# Minibinder variants against a Verrucomicrobiaceae HAD family phosphatase

Target, a HAD family phosphatase from Verrucomicrobiaceae: MKKAKQLLEGAKAILFDMDGVLVDSEPMHERSIVALSAELGEAITSKEVLDSFKGAPEFIMGRRLQEMYPASGLDAEQIIRRKGDLYEGMFDQVSLLPGVLDFLKQSKANGLRFALATSANRFTQELSFSGHGLAPWFEAIVTGEDITRGKPDPEPYLLAASKLGIAPEDCVVIEDSLNGVRSGKAAGCKVIAITGTFPRIILSELGPDLIIDGFSELLFPKDTAQTKRESAALGKIA

Starting binder: MSDEEREQQAAIDRALKLMLTQIEIQKEVVRYFQSELDAAIAAGSSEEAIAAKRDRVDRERAVLASLKAEYDYFKAKRGSQ

Here is the predicted structure of the unmutated complex.
């Protein structure tokens, strides 16, 4: 906790990834592809979705499903649009990761500003946020449409920091993926990696500044916050 | 082996499988952008458009190489126990 507190006190902004950090949206992506495959011909299993589609760009997903279901008569773009419609019907099933709201409240109370950098498209990002009222917390939102080079390129986090007007060195990135940790480090940000998608032993090889298992590790007692405010007030008089 | 050790090994195995899936996806991403570059060349697109598409292919190939190296590294560490 001491290292986490020092890291956050040194920062001006937090640059968040979305999936696997703020929201647990992967089950809805899996369910939408299962439902879509059933419409196209024969449902594939959740295991097949995980094995073949997890992390795939939508244009790859659409092409693969078109190839798997040629009798459907749909092209890849029609399949992608239909997946989006199915996902929209599931948006209320997107869960926040534990402790997200408490962390946003604590961080805002301590003067930290927020941006999002996600590989998701804007439609998916807006749906994922809508069920939980997340959008008002964020001053800048970077989606897949806003970038030329995705993670592990630093561009998404450089753009997020730029939209806040804050130097990357004053930002903390929170990420769950290998490419995301690399992207944050390449941008010159401090990086907190959160376990879930990858275990700690794998994330540690990328050299993040901190690894956490959940946002509870970033929540501090009020006594610490009160002591900081009292110390700052005392230092005010020269 | 304790239950915690079994759960950690299963998580590592799932992560390795995810890396492999992402390599196969990235191979298809490279093929897609290569085909877009080839089509632009065949259509006589501008030098600027062709250069941009070639740069995209080169970057996606670099990502693929990085993913393969990453998988090989972690697979070797797992197998060396």
């Amino acid at each position: 906790m001491k290292k986490a507190k020092q890291l956050l006190e040194g920062a001006k902004a937090i640059l968040f990834d979305m999936d696997g950090v703020l929201v647990d949206s992967e089950p809805m992506h899996e369910r939408s592809i299962v439902a879509l495959s059933a419409e196209l011909g024969e449902a594939i299993t959740s295991k097949e979705v995980l094995d073949s589609f997890k992390g795939a760009p939508e244009f790859i997903m659409g092409r693969r499903l078109q190839e798997m279901y040629p009798a459907s008569g749909l092209d890849a773009e029609q399949i992608i649009r239909r997946k989006g419609d199915l996902y929209e019907g599931m948006f209320d099933q997107v869960s926040l990761l534990p402790g997200v709201l408490d962390f946003l409240k604590q961080s805002k109370a301590n003067g930290l500003r927020f941006a999002l950098a996600t590989s998701a498209n804007r439609f998916t990002q807006e749906l994922s946020f809508s069920g939980h009222g997340l959008a008002p917390w964020f001053e800048a939102i970077v989606t897949g449409e806003d970038i030329t080079r995705g993670k592990p390129d630093p561009e998404p986090y450089l753009l997020a920091a730029s939209k806040l007007g804050i130097a990357p060195e004053d930002c903390v990135v929170i990420e769950d993926s290998l490419n995301g940790v690399r992207s944050g480090k390449a941008a010159g940000c401090k990086v907190i990696a959160i376990t879930g998608t990858f275990p700690r032993i794998i994330l540690s090889e990328l050299g993040p500044d901190l690894i956490i298992d959940g946002f509870s590790e970033l929540l501090f007692p009020k006594d610490t916050a009160q002591t900081k405010r009292e110390s700052a007030a005392l230092g005010k008089i020269a | 082996m304790s239950d915690e050790e079994r759960e950690q090994q299963a998580a590592i195995d799932r992560a390795l499988k995810l890396m492999l899936t992402q390599i196969e996806i990235q191979k298809e991403v490279v093929r897609y952008f290569q085909s877009e570059l080839d089509a632009a060349i065949a259509a006589g697109s501008s030098e600027e458009a062709i250069a941009a598409k070639r740069d995209r292919v080169d970057r996606e190939r670099a990502v693929l190489a990085s993913l393969k190296a990453e998988y090989d590294y972690f697979k070797a560490k797992r197998g060396s126990q």

All structures and binding effects described here were computed, not measured.

## Step 1: M19L and E70R

In the starting binder, the first reference, M19 on helix 1 lay against target F198 and I202. E70 on helix 2 touched target L178 and formed a salt bridge with R182. With M19L and E70R together, predicted binding went down, and neither was kept.

L19 retained target I202 but lost F198, while R70 touched target E205 and placed a positive charge near R182. Binder A15 also lost target F198, and binder K77 lost its salt bridge to target E205. Charge repulsion and poorer packing may both have contributed.

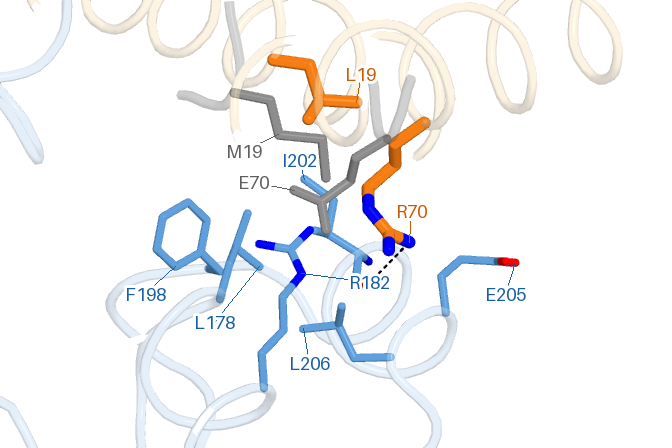
M19L and E70R near target L178, R182, F198, I202 and E205, with old side chains gray, new ones orange and target residues blue. These views use one predicted model apiece and draw its polar contacts as dashes; the discussion ignores those that don't recur across predictions.

## Step 2: E28D and F74Y

On helix 1, E28 touched target I60 and paired with R64, close to the like-charged E67. On helix 2, F74 rested against target I202 and E205. Checked in silico, E28D with F74Y looked like a wash, so the reference stood.

D28 kept the favorable contacts without approaching target E67, and Y74 added a hydrogen bond to the backbone of target I202. The backbone of binder E24 also bonded to target R64. These additions brought no clear benefit.

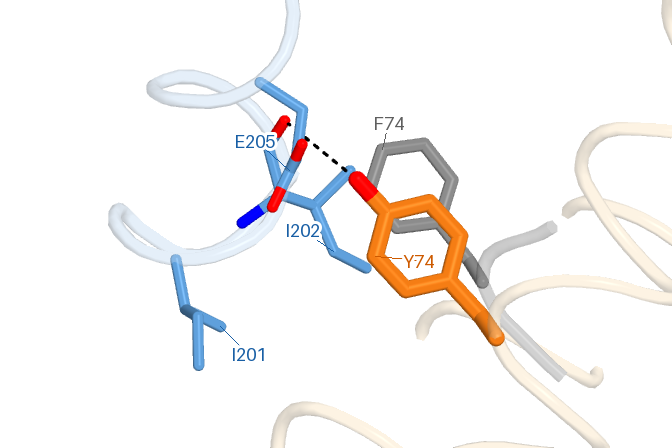
F74Y beside target I201, I202 and E205.

## Step 3: S66L

S66, on helix 2, had no consistent contact with the target. S66L made predicted binding much stronger, and this variant became the reference.

L66 settled against target P152 and R182. Leucine probably reached nonpolar surface that the small, polar serine left uncovered: the proline ring and the hydrocarbon stretch of the arginine side chain.

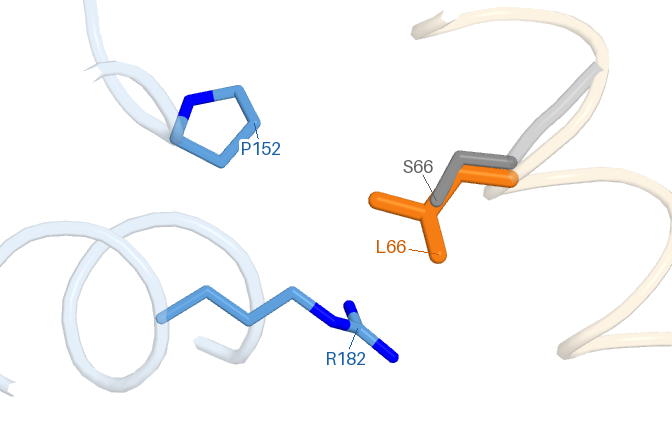
S66L beside target P152 and R182.

## Step 4: T21N and E28I

On helix 1, T21 touched target D51 and S52 and hydrogen-bonded to the D51 backbone. Binder E28 lay against target I60 and R64, forming a salt bridge with the latter. The computed binding verdict on T21N with E28I was a large worsening, and both were dropped.

N21 still touched target D51 but lost the hydrogen bond and S52. I28 preserved the packing but could not form a salt bridge. Either lost polar interaction could have mattered, since the mutations were not separated.

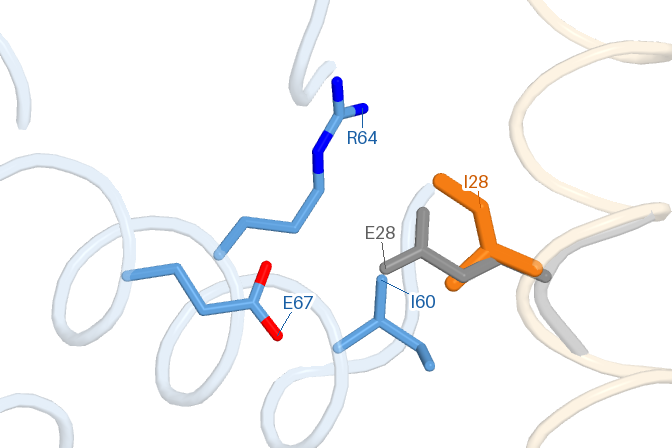
E28I beside target I60, R64 and E67.

## Step 5: A15Q

A15, on helix 1, sat against target F198 and P199. With A15Q, predicted binding fell sharply, and the reference kept its alanine.

The variant could not be placed reliably on the target, so its contacts were unknown. A plausible explanation was that glutamine did not fit where a methyl group had let the helix approach the target loop closely.

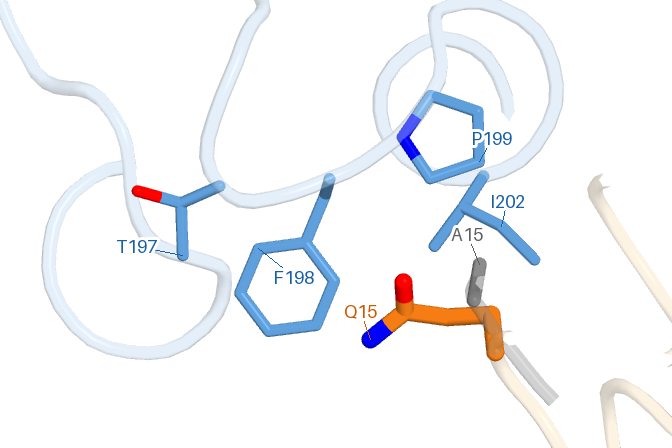
A15Q with target T197, F198, P199 and I202.

## Step 6: E70D

Binder E70 touched target L178 and paired with R182. Checked in silico, E70D looked like an upgrade, and it joined S66L in the reference.

D70 kept the same partners and the salt bridge, so the contacts alone did not explain the gain. The shorter aspartate may have held its charge near the arginine with less flexibility to lose.

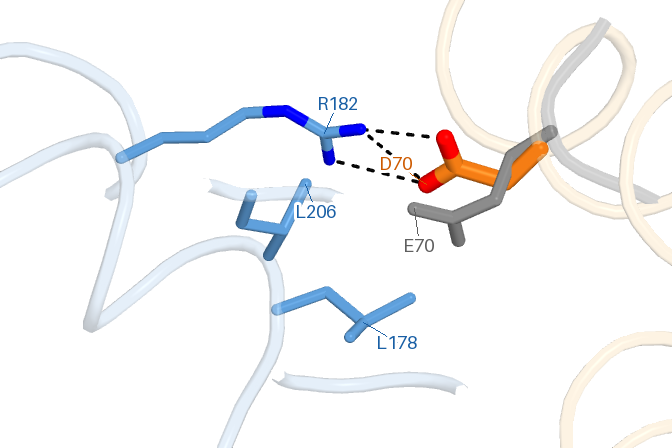
E70D near target L178, R182 and L206.

## Step 7: D70N

Binder D70 now supplied the contact with target L178 and the salt bridge to R182. D70N made modelled binding much weaker and was not kept.

N70 still touched target L178, but its link to R182 became a hydrogen bond. Binder T21 also lost target S52, and binder E28 was no longer near target E67. Because asparagine is almost the same size as aspartate, the missing negative charge was the likely cause.

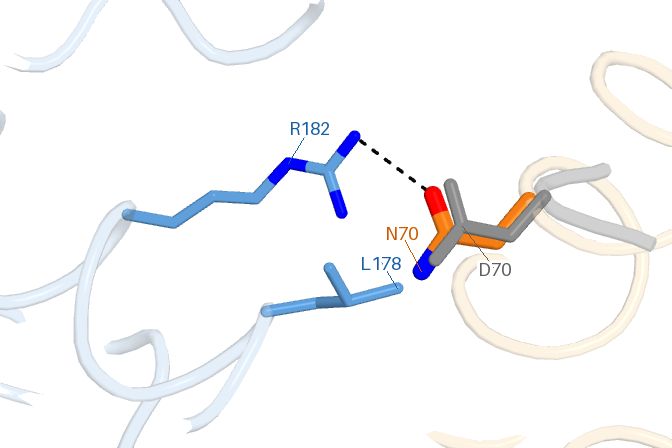
D70N beside target L178 and R182.

## Step 8: V29I

V29, on helix 1, nestled against target P57, F59 and I60. The predicted binding verdict on V29I was steady, and valine stayed.

I29 touched the same residues. This hydrophobic patch apparently had room for an extra carbon but offered little in return.

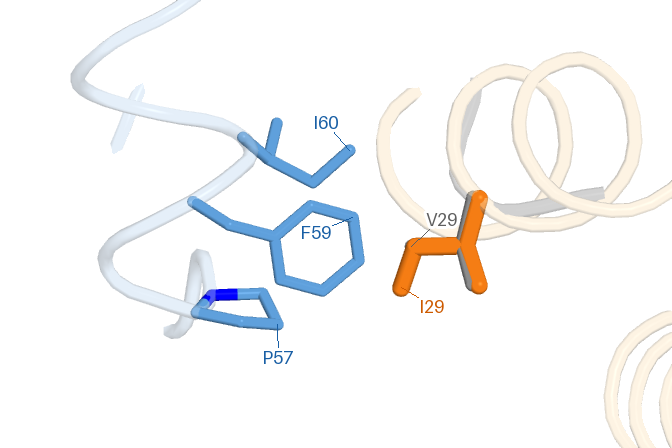
V29I against target P57, F59 and I60.

## Step 9: E28D

Binder E28 still touched target I60 and paired with R64 near E67. With E28D alone, predicted binding stayed about level, leaving the reference unchanged.

As in step 2, D28 kept the packing and salt bridge while avoiding target E67, and the binder E24 backbone bonded to target R64. The nearby like charge was probably a minor cost.

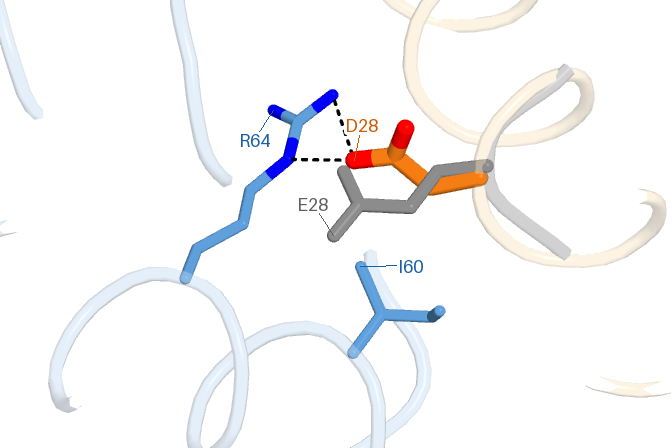
E28D beside target I60 and R64.

## Step 10: R59W and D70T

R59, on binder helix 2, hydrogen-bonded to the backbone of target T148 and lay against the similarly charged R149. Binder D70 engaged target L178 and R182. Checked in silico, R59W with D70T came out about even, and neither was carried forward.

W59 gave up the hydrogen bond but spread over target R149, P152 and D153, and binder V63 gained contact with P152. T70 touched and hydrogen-bonded to target R182, without the salt bridge or the L178 contact. Given step 7, a gain at position 59 may have offset a loss at 70, although neither mutation was tried alone.

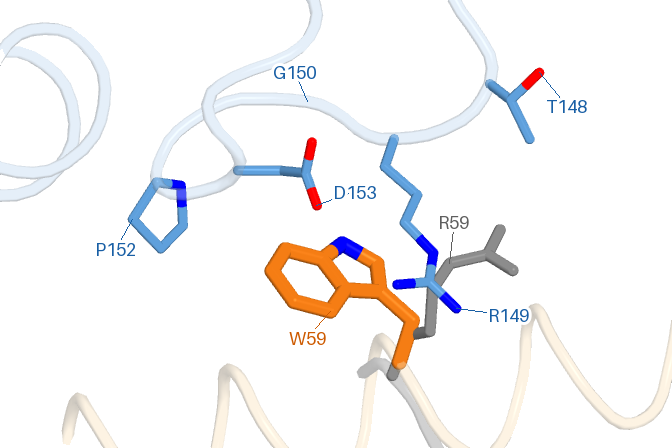
R59W near target T148, R149, P152 and D153.

## Step 11: I25T and Y32H

On helix 1, I25 touched target A56, and Y32 lay against target F59 and R63. I25T with Y32H made predicted binding little different, and the reference held.

T25 kept target A56 and added a hydrogen bond to R64. H32 kept target F59 and exchanged packing against R63 for a hydrogen bond. The new polar contacts may have roughly repaid the smaller nonpolar surface.

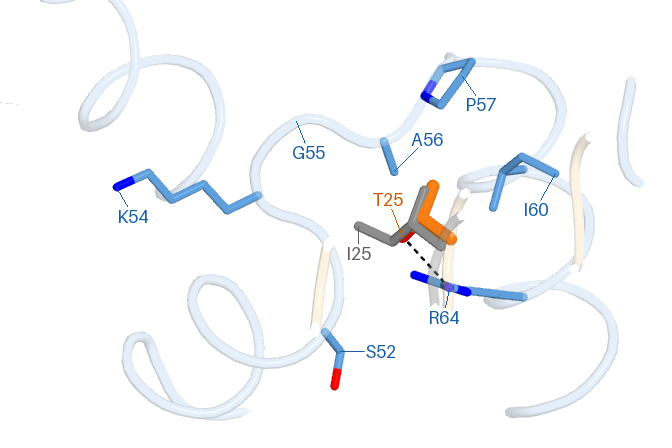
I25T near target G55, A56, P57, I60 and R64.

## Step 12: V63M

V63, on helix 2, only grazed target P152 and N179. The computed binding verdict on V63M was essentially unchanged, and it was not adopted.

M63 brushed the same residues and target K151. The longer side chain apparently found no snug site to fill.

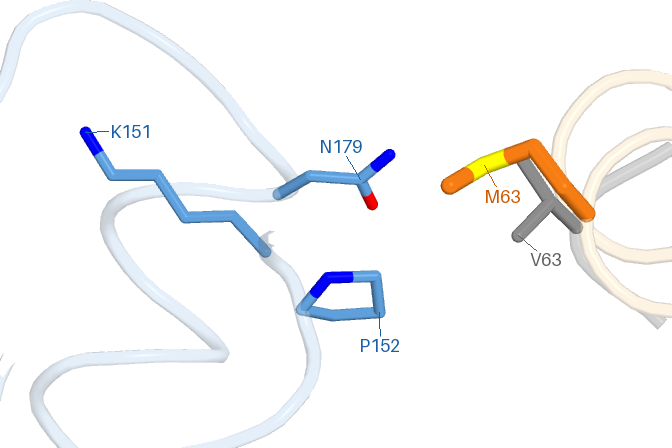
V63M near target K151, P152 and N179.

## Step 13: E24D and R59F

E24, on helix 1, made only glancing contact with target R64. Binder R59 still bonded to the target T148 backbone and lay against R149. With E24D and R59F, predicted binding went up, and both entered the reference.

D24 formed a salt bridge with target R64 and also hydrogen-bonded to it through its own backbone. Binder F59 lost the T148 bond but rested against target R149 and D153 without charge repulsion. The new ion pair, the neutral ring or both could have accounted for the gain.

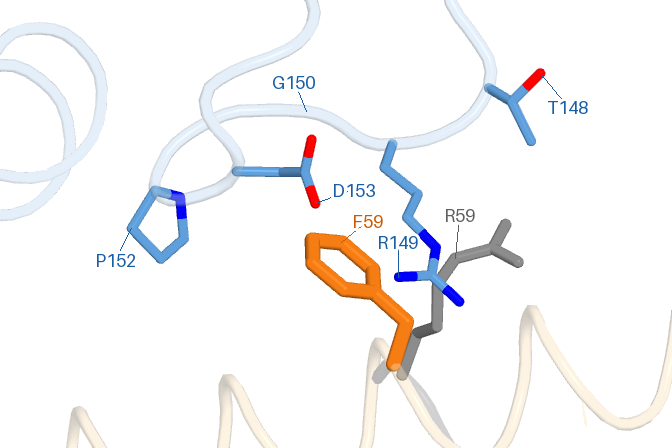
R59F near target T148, R149, P152 and D153.

## Step 14: D70V

In the updated reference, binder D70 still touched target L178 and paired with R182. Checked in silico, D70V looked like a major downgrade, so aspartate remained.

V70 scarcely reached either partner, although binder M19 gained contact with target L178. Valine could offer the arginine neither a charge nor a side-chain hydrogen bond, which probably explained the loss.

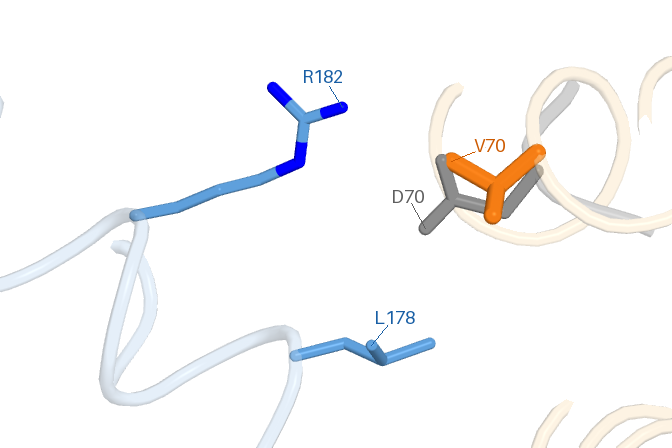
D70V near target L178 and R182.

## Step 15: E28D

Binder E28 touched target I60, lay near E67 and now shared target R64 with binder D24. In this setting, E28D made no appreciable difference to predicted binding and was not kept.

D28 again preserved the packing and salt bridge away from target E67, suggesting that either acid could serve here.

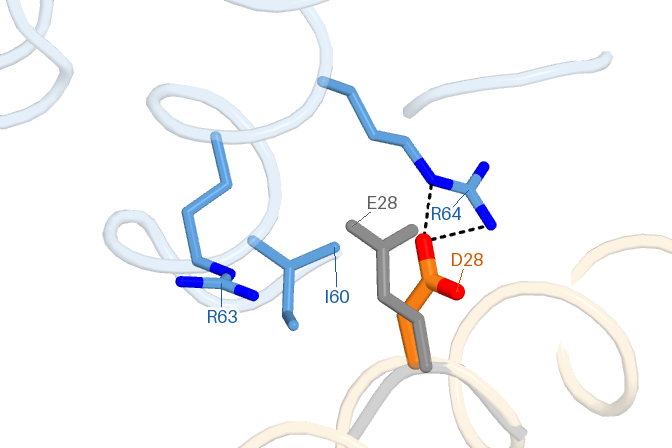
E28D beside target I60, R63 and R64.

## The design with E24D, R59F, S66L and E70D

The best design overall carried these four mutations and was predicted to bind far better than the start, with a confidently modelled interface.

Final binder: MSDEEREQQAAIDRALKLMLTQIDIQKEVVRYFQSELDAAIAAGSSEEAIAAKRDRVDFERAVLALLKADYDYFKAKRGSQ

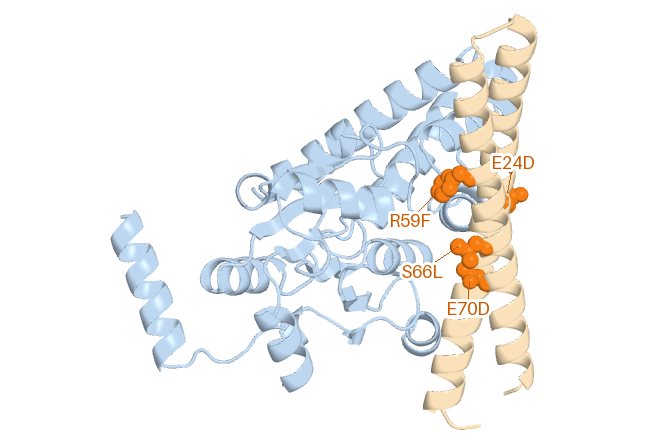
The final complex, with the target pale blue, the binder pale orange and the side chains of E24D, R59F, S66L and E70D as orange spheres.

## What the predictions favored

On binder helix 2, the clearest preferences were leucine at 66, covering target P152 and R182, and aspartate at 70, pairing with R182. Phenylalanine at binder 59 and aspartate at 24 were favored as a pair, facing target R149 and R64 respectively. Target arginines thus appeared useful both as charge partners and as packing surfaces.

On helix 1, the favored design had a small residue at 15 and nonpolar residues at 18 and 19 around target F198. It kept a hydrogen-bonding threonine at 21 and an acid of either length at 28. Valine or isoleucine at 29 and aromatic rings at 32 and 33 covered target F59. Binder K17 and K77 paired with target D51 and E205, though neither was varied.

The predictions argued against glutamine at binder 15 and against asparagine or valine at 70. They also disfavored M19L with E70R and T21N with E28I, each tested only as a pair. Extra bulk at 29 or 63 brought no clear predicted gain, nor did the variants with added hydrogen bonds at 25, 32 or 74.